# Mutating a nanobody against Cas2

The target is the bacterial CRISPR-associated endoribonuclease Cas2.

Target sequence: MGKENLHVVCYDVVDDRRRQRVADVLKDFGARVQKSVFECVLDATRRRRLENRLSRLIDKNTDSILIYALCAACVDRKSSLGLAQTGMPESVKIL

Starting nanobody, numbered sequentially: QVQLQESGGGTVQPGGSLKLSCSAAPEFDLGFYVMGWFRQAPGQEREFVAGISTIEDETYYADSVKGRFTISRDNAMNAVYLQMNSVKAEDTAVYYCAASPRLGFNDKRSAFAYWGQGTQVTVSS

Predicted structure:
């Protein structure tokens, strides 16, 4: 029952099979939000378990994984941009 | 965001000892990050001194300080320390605490995303 934080996990894994395995592990801990970015709500125990599993999968010489722990205030300030809206443009006003 | 704060700098005689501390607000848990100490003497590039990983708290040292300096971490205090023993004139520098979001240890300056403002250590007779 430890304090949980949102963790943003970004990875750059060169090998296709290793990259898929990294993603499969991350699905056990959180949700994919971009092709190589997951958001995981973790306490310290689960964070350490995630680190250990990922460390066994990557090639430390070629692969990179970044994990950012966000405080609650930082989570409230998240924003997103994108997901094309196909809505009709509003009428053009001619003055 | 992240604010790392170094303390414990000062003047020390050659052969003496000094302990540097690095802390952060409780919201930024240093236990989640690979932590490092870097130093920069005037006219020099910032260089790696010591590091401590998140996995098993493995420690790493530059050859120039190995056997003299010890890095440690205290997660209960949310702090990282650099114990400097048997200091030499060449240890005179500004010492910086740094944190990396990378999984795994890397001693390159570019691997570290968060930096303190630095604390001066001066070794003089």
């Amino acid at each position: 029952m430890g304090k949980e934080n949102l963790h943003v996990v970004c990875y750059d894994v060169v090998d296709d099979r290793r990259r898929q395995r990294v993603a499969d592990v991350l699905k056990d801990f959180g949700a994919r939000v971009q092709k190589s970015v997951f958001e995981c709500v973790l306490d310290a125990t689960r964070r350490r378990r995630l680190e250990n599993r990922l460390s066994r999968l990557i090639d430390k010489n070629t692969d990179s994984i970044l994990i950012y722990a966000l405080c609650a205030a930082c989570v409230d300030r998240k924003s997103s941009l994108g997901l094309a809206q196909t809505g009709m443009p509003e009428s053009v006003k001619i003055l | 965001q992240v604010q790392l704060q170094e303390s414990g700098g000062g003047t020390v005689q050659p052969g003496g000892s000094l302990k540097l501390s690095c802390s952060a607000a409780p919201e930024f848990d240093l236990g989640f990050y690979v932590m490092g100490w870097f130093r920069q003497a005037p006219g020099q590039e910032r260089e790696f001194v010591a590091g401590i990983s998140t996995i098993e708290d493995e420690t790493y040292y530059a050859d120039s300080v190995k056997g003299r300096f010890t890095i440690s971490r205290d997660n209960a205090m949310n702090a990282v320390y650099l114990q400097m023993n048997s200091v030499k004139a060449e240890d005179t520098a500004v010492y910086y605490c740094a944190a990396s979001p990378r999984l795994g240890f890397n001693d390159k300056r570019s691997a570290f995303a968060y930096w303190g403002q630095g604390t001066q250590v001066t070794v003089s007779s």

Every structure and binding effect here is computed rather than measured.

## Trial 1

Binder Tyr33 hydrogen-bonds to the backbone of target Ala69, while Arg102 hydrogen-bonds to target Ser64 and rests against Leu66. Would threonine in place of Tyr33 and asparagine in place of Arg102 raise or lower binding?

Prediction: Lower it sharply, most likely. No reliable bound structure emerges, perhaps because the shorter side chains cannot reach those partners. The starting design remains the baseline.

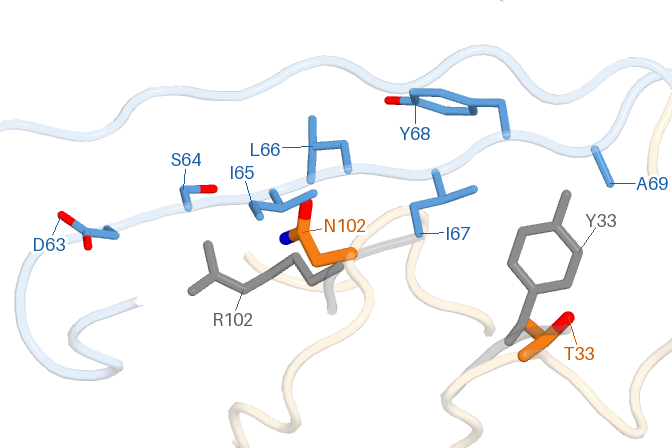
Asn102 and Thr33 (orange) overlay the old side chains (gray) in the baseline pose, beside target Ser64, Leu66 and Ala69 (blue). Only one of the repeated predictions is pictured each time, with dashes for its possible hydrogen bonds; the text counts only contacts that most of the models share.

## Trial 2

Binder Thr54 and Arg102 hydrogen-bond to target Glu51 and Ser64 respectively, and Tyr114 meets target Tyr68. Is binding lost with tyrosine in place of both Thr54 and Arg102, and tryptophan in place of Tyr114?

Prediction: Yes, it declines steeply. The complex is uncertain, and three bulky replacements may crowd the interface.

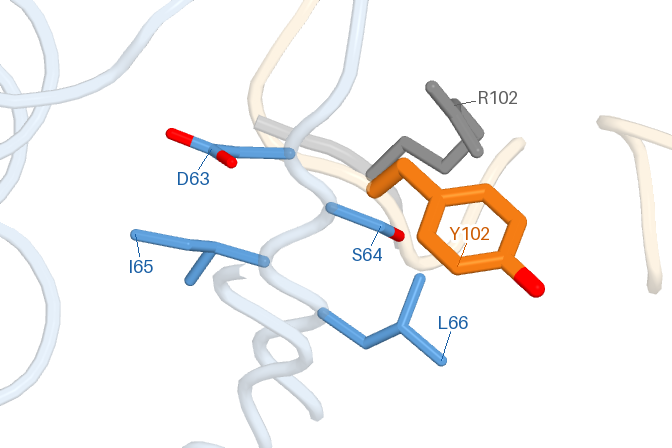
Tyr102 is overlaid on the baseline pose near target Ser64 and Leu66.

## Trial 3

Binder Ile55 grazes target Asn52 and Ser55. Leu103 nestles against target Glu51, Leu54 and Ile65, pairing backbones with Ile65. Do glutamate in place of Ile55 and phenylalanine in place of Leu103 tighten the hold?

Prediction: Seemingly not; it loosens greatly, leaving no dependable pose. The ring may fit poorly, or target Glu51 may repel the glutamate.

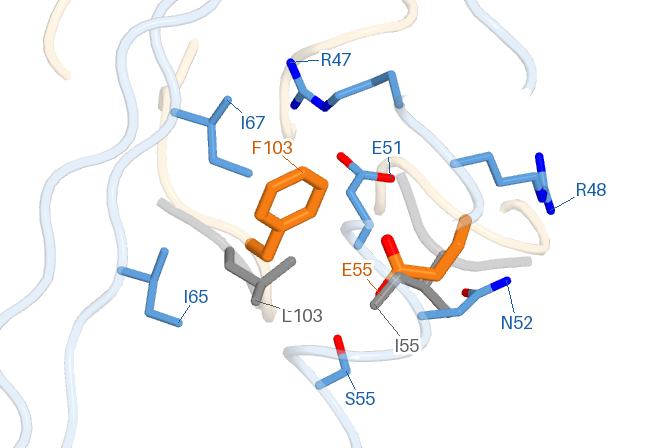
Phe103 and Glu55 are overlaid on the baseline pose near target Glu51, Ser55 and Ile65.

## Trial 4

Binder Phe32 touches target His7, Arg47 and Ala69. Pro101 pairs backbones with target Ile67 and meets Tyr68. What is expected from tryptophan in place of Phe32 and lysine in place of Pro101?

Prediction: Likely much weaker binding. The placement is uncertain; losing proline's rigidity could unsettle the backbone pairing, though tryptophan may also contribute.

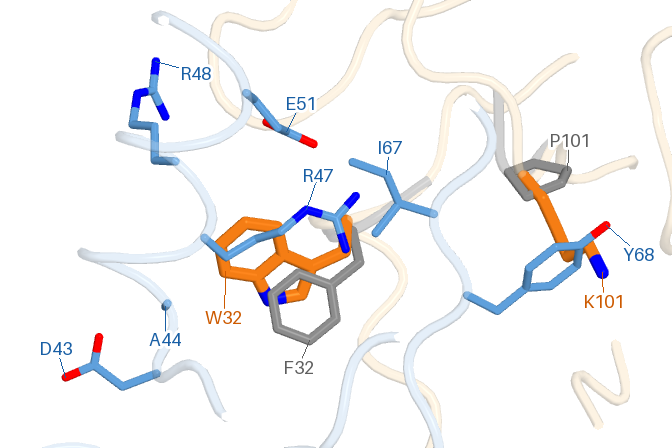
Trp32 and Lys101 are overlaid on the baseline pose near target Arg47, Ile67 and Tyr68.

## Trial 5

Binder Ile55 only brushes Cas2, and Glu56 and Asp107 make no lasting contact. With valine in place of both Ile55 and Glu56, and threonine in place of Asp107, would this be a poorer binder?

Prediction: Yes, far poorer, with no convincing complex. The original contacts do not explain so large a loss.

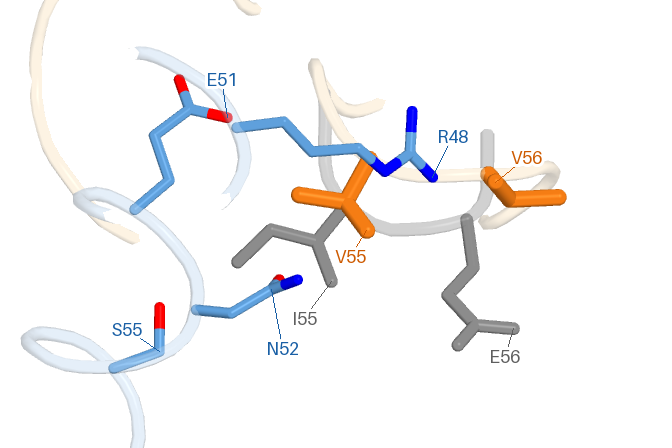
Val55 and Val56 are overlaid on the baseline pose near target Glu51, Asn52 and Ser55.

## Trial 6

Binder Tyr33 and Thr54 hydrogen-bond to target Ala69 and Glu51 respectively. Would lysine in place of Tyr33 and leucine in place of Thr54 raise or lower binding?

Prediction: Lower it greatly, most likely. No clear pose emerges. Lysine lacks the ring, and leucine may be too large for threonine's space.

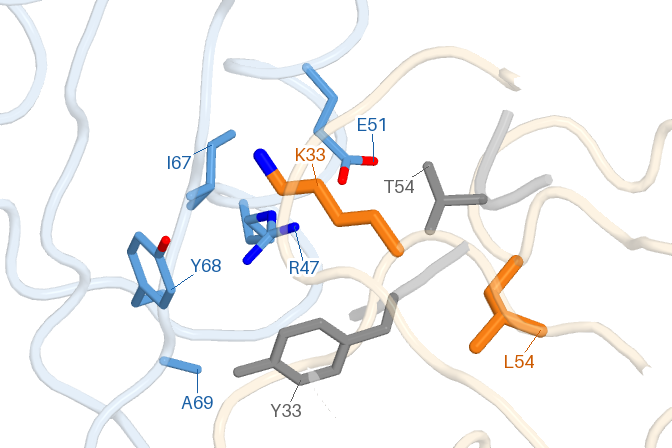
Lys33 and Leu54 are overlaid on the baseline pose near target Glu51 and Ala69.

## Trial 7

Binder Tyr33, Pro101 and Leu103 all hydrogen-bond to the backbone of one target strand. Is binding lost with isoleucine in place of Tyr33, aspartate in place of Pro101 and valine in place of Leu103?

Prediction: Yes, it falls heavily. The nanobody cannot be placed reliably, possibly because its loops no longer match that strand.

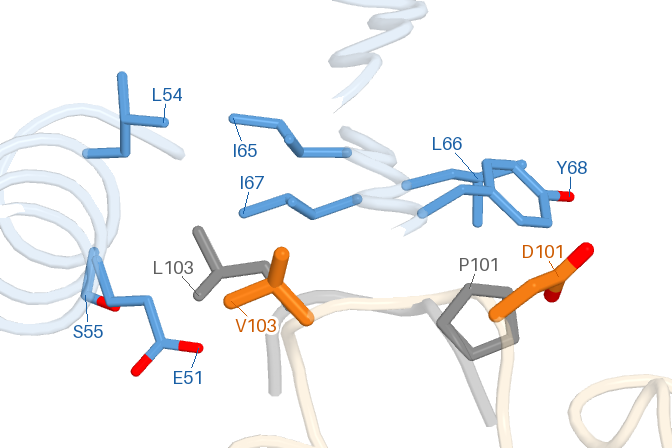
Val103 and Asp101 are overlaid on the baseline pose near target Leu54, Ile65 and Ile67.

## Trial 8

Binder Phe32 lies against target His7, Arg47 and Ala69, Tyr33 hydrogen-bonds to that alanine, and Gly104 has no stable partner. Do tyrosine in place of Phe32, tryptophan in place of Tyr33 and histidine in place of Gly104 tighten the grip?

Prediction: Seemingly yes, and all three enter the baseline. Tyr32 adds packing and a hydrogen bond to the backbone of target Ala44. Trp33 trades its hydrogen bond for contact with target Tyr68 and Ala69, and His104 reaches target Ser55, Ile58 and Lys60. Elsewhere, Leu103 gains target Ser55, while Tyr114 loses its packing against target Tyr68. Broader coverage probably helps, but no single mutation can be credited.

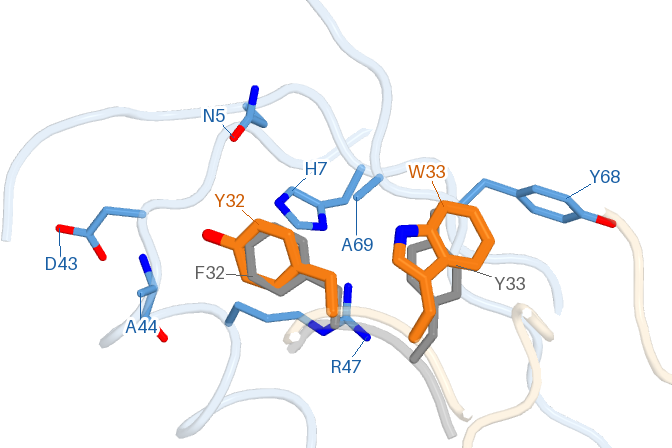
Tyr32 and Trp33 appear with target His7, Ala44, Arg47, Tyr68 and Ala69.

## Trial 9

Neither Val34 nor Glu56 of the binder touches Cas2 consistently. What is expected from alanine in place of Val34 and aspartate in place of Glu56?

Prediction: Likely improved binding, and both are carried forward. Neither new residue gains a steady partner, so contacts leave the improvement unexplained.

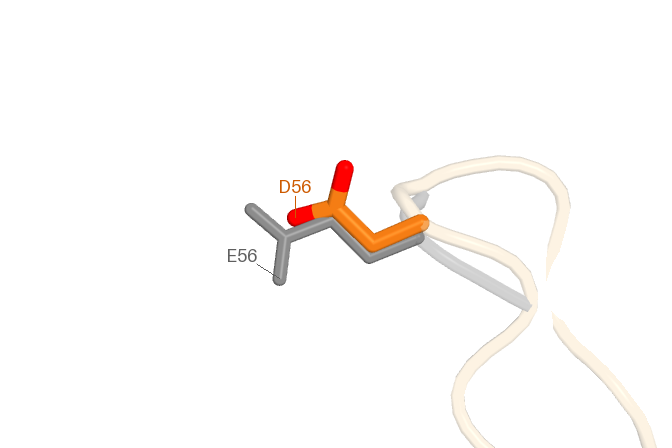
Aspartate in place of Glu56 is shown, with no target residue near enough to draw.

## Trial 10

Binder Tyr32 hydrogen-bonds to target Ala44, and His104 touches target Ser55, Ile58 and Lys60. With phenylalanine in place of Tyr32 and asparagine in place of His104, would this be a poorer binder?

Prediction: Yes, a poorer one. Phe32 keeps the packing but lacks the hydroxyl for that bond, and Asn104 reaches only target Lys60. Either loss could matter.

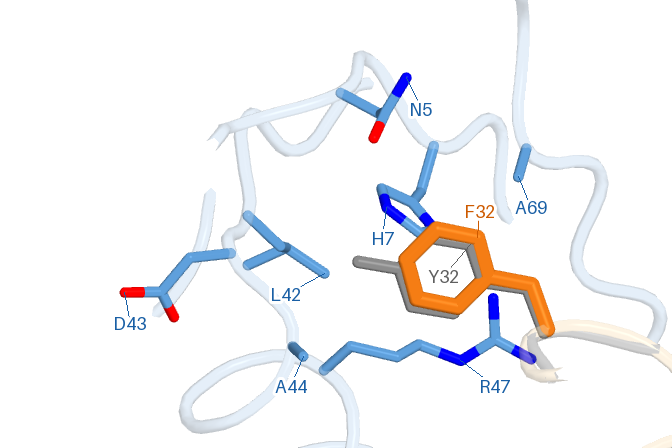
Phenylalanine in place of Tyr32 appears with target His7, Ala44 and Arg47.

## Trial 11

Binder Tyr32 sits among target His7, Ala44, Arg47 and Ala69, while Ile55 skims target Glu51 and Ser55. Would serine in place of Tyr32 and valine in place of Ile55 raise or lower binding?

Prediction: Lower it sharply, most likely. Ser32 retains only its backbone hydrogen bond to target Arg47, while Val55 skims the same residues as before. The missing ring is a plausible cause, though valine may contribute.

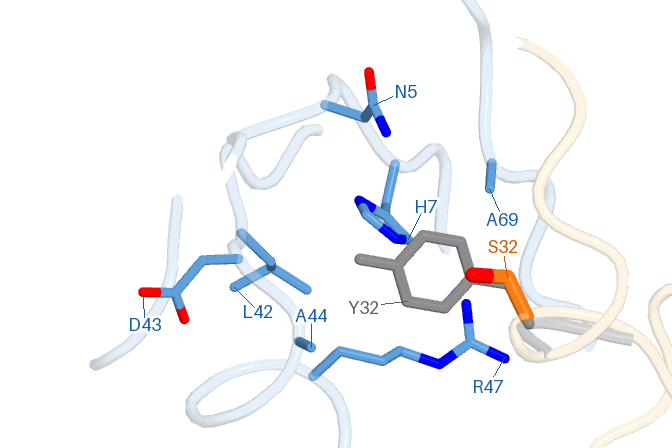
Serine in place of Tyr32 appears with target His7, Ala44, Arg47 and Ala69.

## Trial 12

Binder Tyr32 and Pro101 hydrogen-bond through their backbones to target Arg47 and Ile67, and Tyr114 grazes target Tyr68. Is binding lost with proline in place of Tyr32, methionine in place of Pro101 and arginine in place of Tyr114?

Prediction: Yes, it drops steeply, without a trustworthy pose. Adding one proline and removing another may reshape both CDR1 and CDR3.

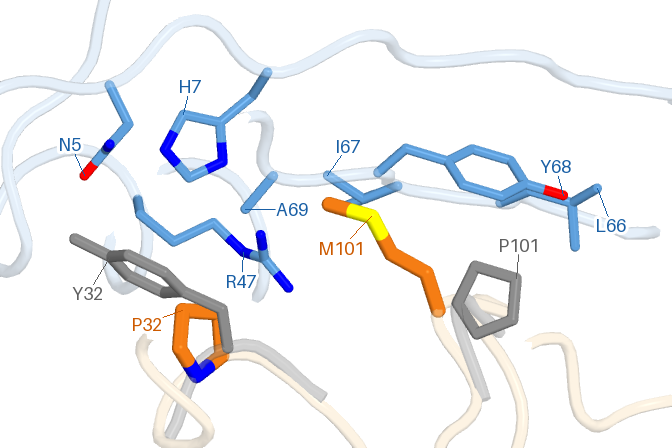
Pro32 and Met101 are overlaid on the baseline pose near target Arg47, Ile67 and Tyr68.

## Trial 13

Binder Thr54 hydrogen-bonds to target Glu51, and Ile55 lightly touches target Glu51 and Ser55. Do valine in place of Thr54 and leucine in place of Ile55 tighten the hold?

Prediction: Seemingly yes, and both join the baseline. Val54 exchanges the hydrogen bond for packing against target Glu51, and Leu55 settles onto target Glu51 and Ser55. Close nonpolar contact may suit this helix better than a hydrogen bond that competes with water.

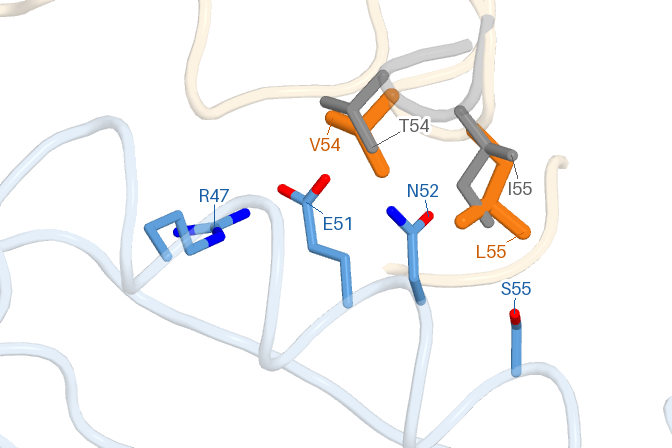
Val54 and Leu55 appear with target Glu51, Asn52 and Ser55.

## Trial 14

Binder Tyr32 hydrogen-bonds to target Ala44 and Arg47, and Leu103 fits among target Glu51, Leu54, Ser55 and Ile65. What is expected from arginine in place of Tyr32 and phenylalanine in place of Leu103?

Prediction: Likely severely impaired binding. The pose changes, with Arg32 against target Asp76 and Phe103 against target Glu39, Lys78, Ser79 and Ser80. This suggests that the pair fits the original site poorly.

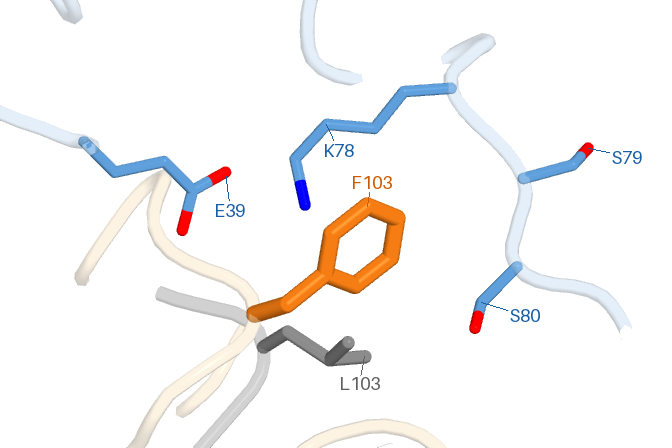
Phe103 appears near target Glu39, Lys78, Ser79 and Ser80, with the old binder laid onto the new pose.

## Trial 15

Binder Tyr32, Pro101 and Leu103 hydrogen-bond to target Ala44, Ile67 and Ile65 respectively. With phenylalanine in place of Tyr32, threonine in place of Pro101 and glycine in place of Leu103, would this be a poorer binder?

Prediction: Yes, much poorer, with no settled placement. Glycine removes leucine's hydrophobic bulk, and CDR3 may become too flexible to pair with the target strand.

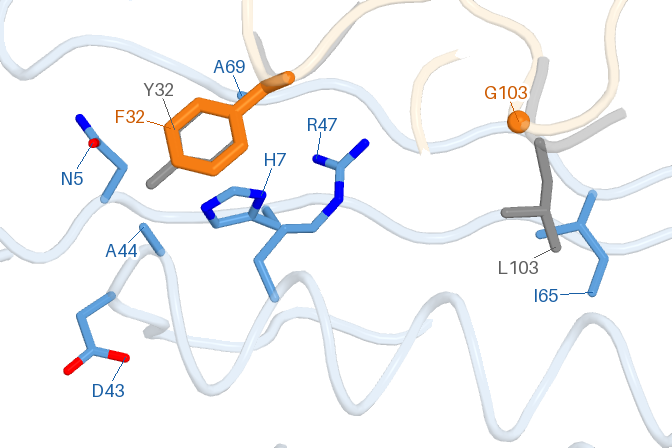
Phe32 and Gly103 are overlaid on the baseline pose near target Ala44, Arg47 and Ile65.

## Trial 16

Binder Tyr32 hydrogen-bonds to target Ala44, and Trp33 leans on target Tyr68 and Ala69. Would phenylalanine in place of Tyr32 and tyrosine in place of Trp33 raise or lower binding?

Prediction: Lower it, most likely. Phe32 loses target Ala44, and Val54 no longer packs against target Glu51. Tyr33 regains its hydrogen bond to target Ala69, apparently too little to compensate.

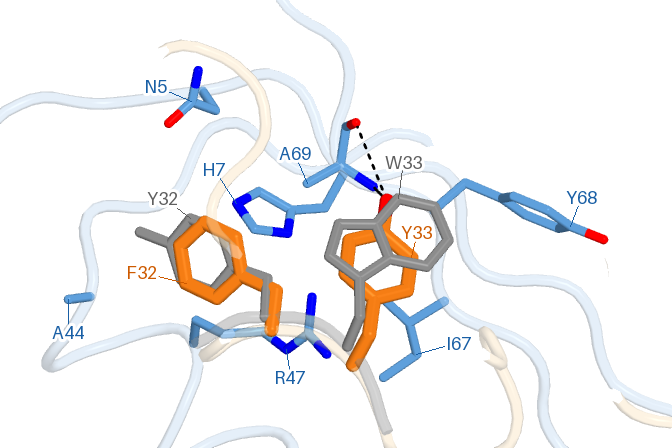
Phe32 and Tyr33 appear with target Ala44, Arg47, Tyr68 and Ala69.

## Trial 17

Binder Leu55 rests on target Glu51 and Ser55, while Arg102 engages target Ser64 and Leu66. Is binding lost with histidine in place of Leu55 and threonine in place of Arg102?

Prediction: Yes, it declines. His55 adds a hydrogen bond to target Ser55, but Thr102 keeps only target Leu66, and Val54 loses its packing with target Glu51. The losses seem to outweigh the new bond.

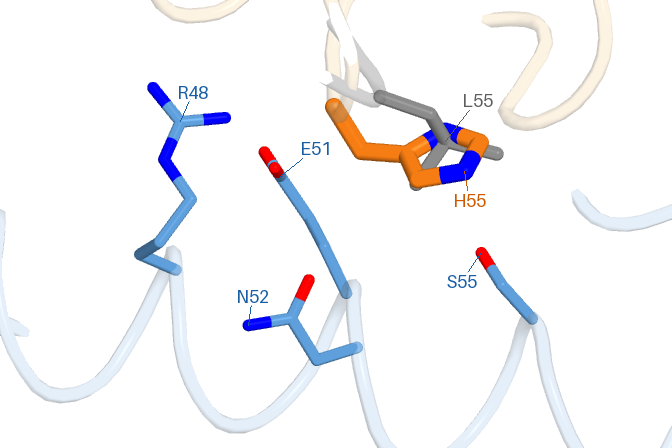
Histidine in place of Leu55 appears with target Glu51 and Ser55.

## Trial 18

Binder Glu27 contacts target Cys71, and Leu55 covers target Glu51 and Ser55. Do tyrosine in place of Glu27 and valine in place of Leu55 tighten the grip?

Prediction: Seemingly not; it weakens greatly, and the pose is uncertain. Valine may be too short to pack well, though it is never tested alone.

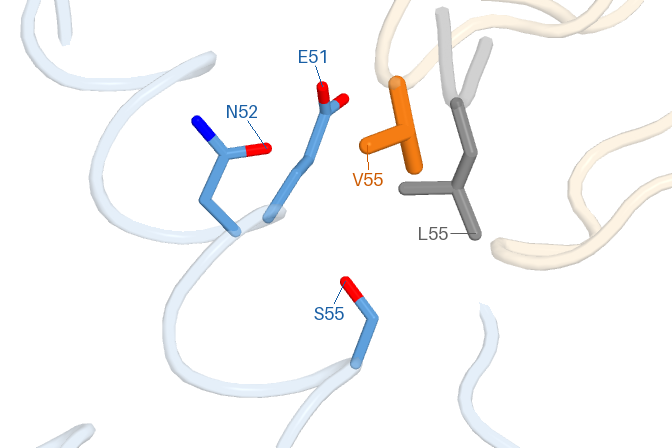
Val55 is overlaid on the baseline pose near target Glu51, Asn52 and Ser55.

## Trial 19

Binder Pro101 and Arg102 line the target strand between Ser64 and Tyr68, and His104 meets target Ser55, Ile58 and Lys60. What is expected from phenylalanine in place of Pro101, lysine in place of Arg102 and glycine in place of His104?

Prediction: Likely far weaker binding, with no credible complex. Keeping the positive charge apparently cannot offset the changes in loop shape and packing.

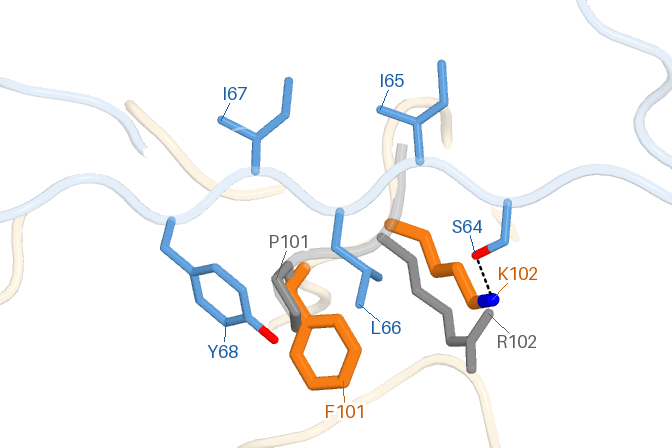
Phe101 and Lys102 are overlaid on the baseline pose near target Ser64, Leu66 and Tyr68.

## What the predictions favor

The best design comes from Trial 13 and is predicted to bind far better than the start. It carries Tyr32, Trp33, Ala34, Val54, Leu55, Asp56 and His104.

Final sequence: QVQLQESGGGTVQPGGSLKLSCSAAPEFDLGYWAMGWFRQAPGQEREFVAGISVLDDETYYADSVKGRFTISRDNAMNAVYLQMNSVKAEDTAVYYCAASPRLHFNDKRSAFAYWGQGTQVTVSS

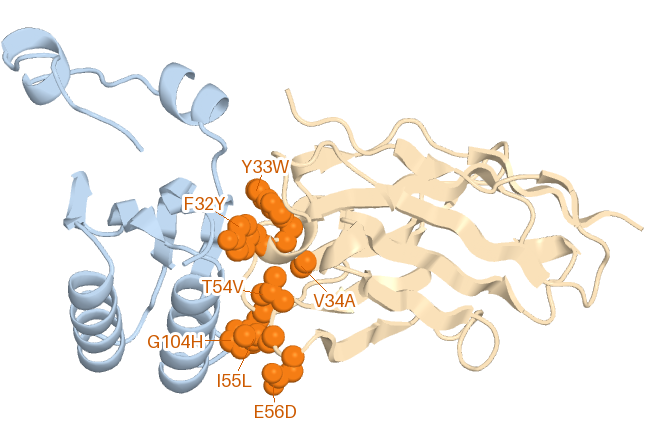
The final complex shows Cas2 in pale blue and the nanobody in pale orange, with mutated side chains as orange spheres.

The predictions favor a CDR3 that pairs backbones with target Ile67 and Ile65, using rigid Pro101 and aliphatic Leu103. Long, polar Arg102 reaches target Ser64, and the ring of His104 extends the contact to target Ile58 and Lys60.

In CDR1 they favor aromatics: Tyr32, whose hydroxyl can bond to target Ala44, and broad Trp33 against target Tyr68. In CDR2 they favor nonpolar Val54 and Leu55 against the target helix bearing Glu51. Binder Ala34 and Asp56 help as a pair, for reasons the contacts do not reveal.

The predictions argue against removing the aromatic rings at binder positions 32 and 33, putting valine at 55, or replacing Pro101, Arg102 or Leu103. Every trial combines mutations, so these preferences for individual positions remain inferences.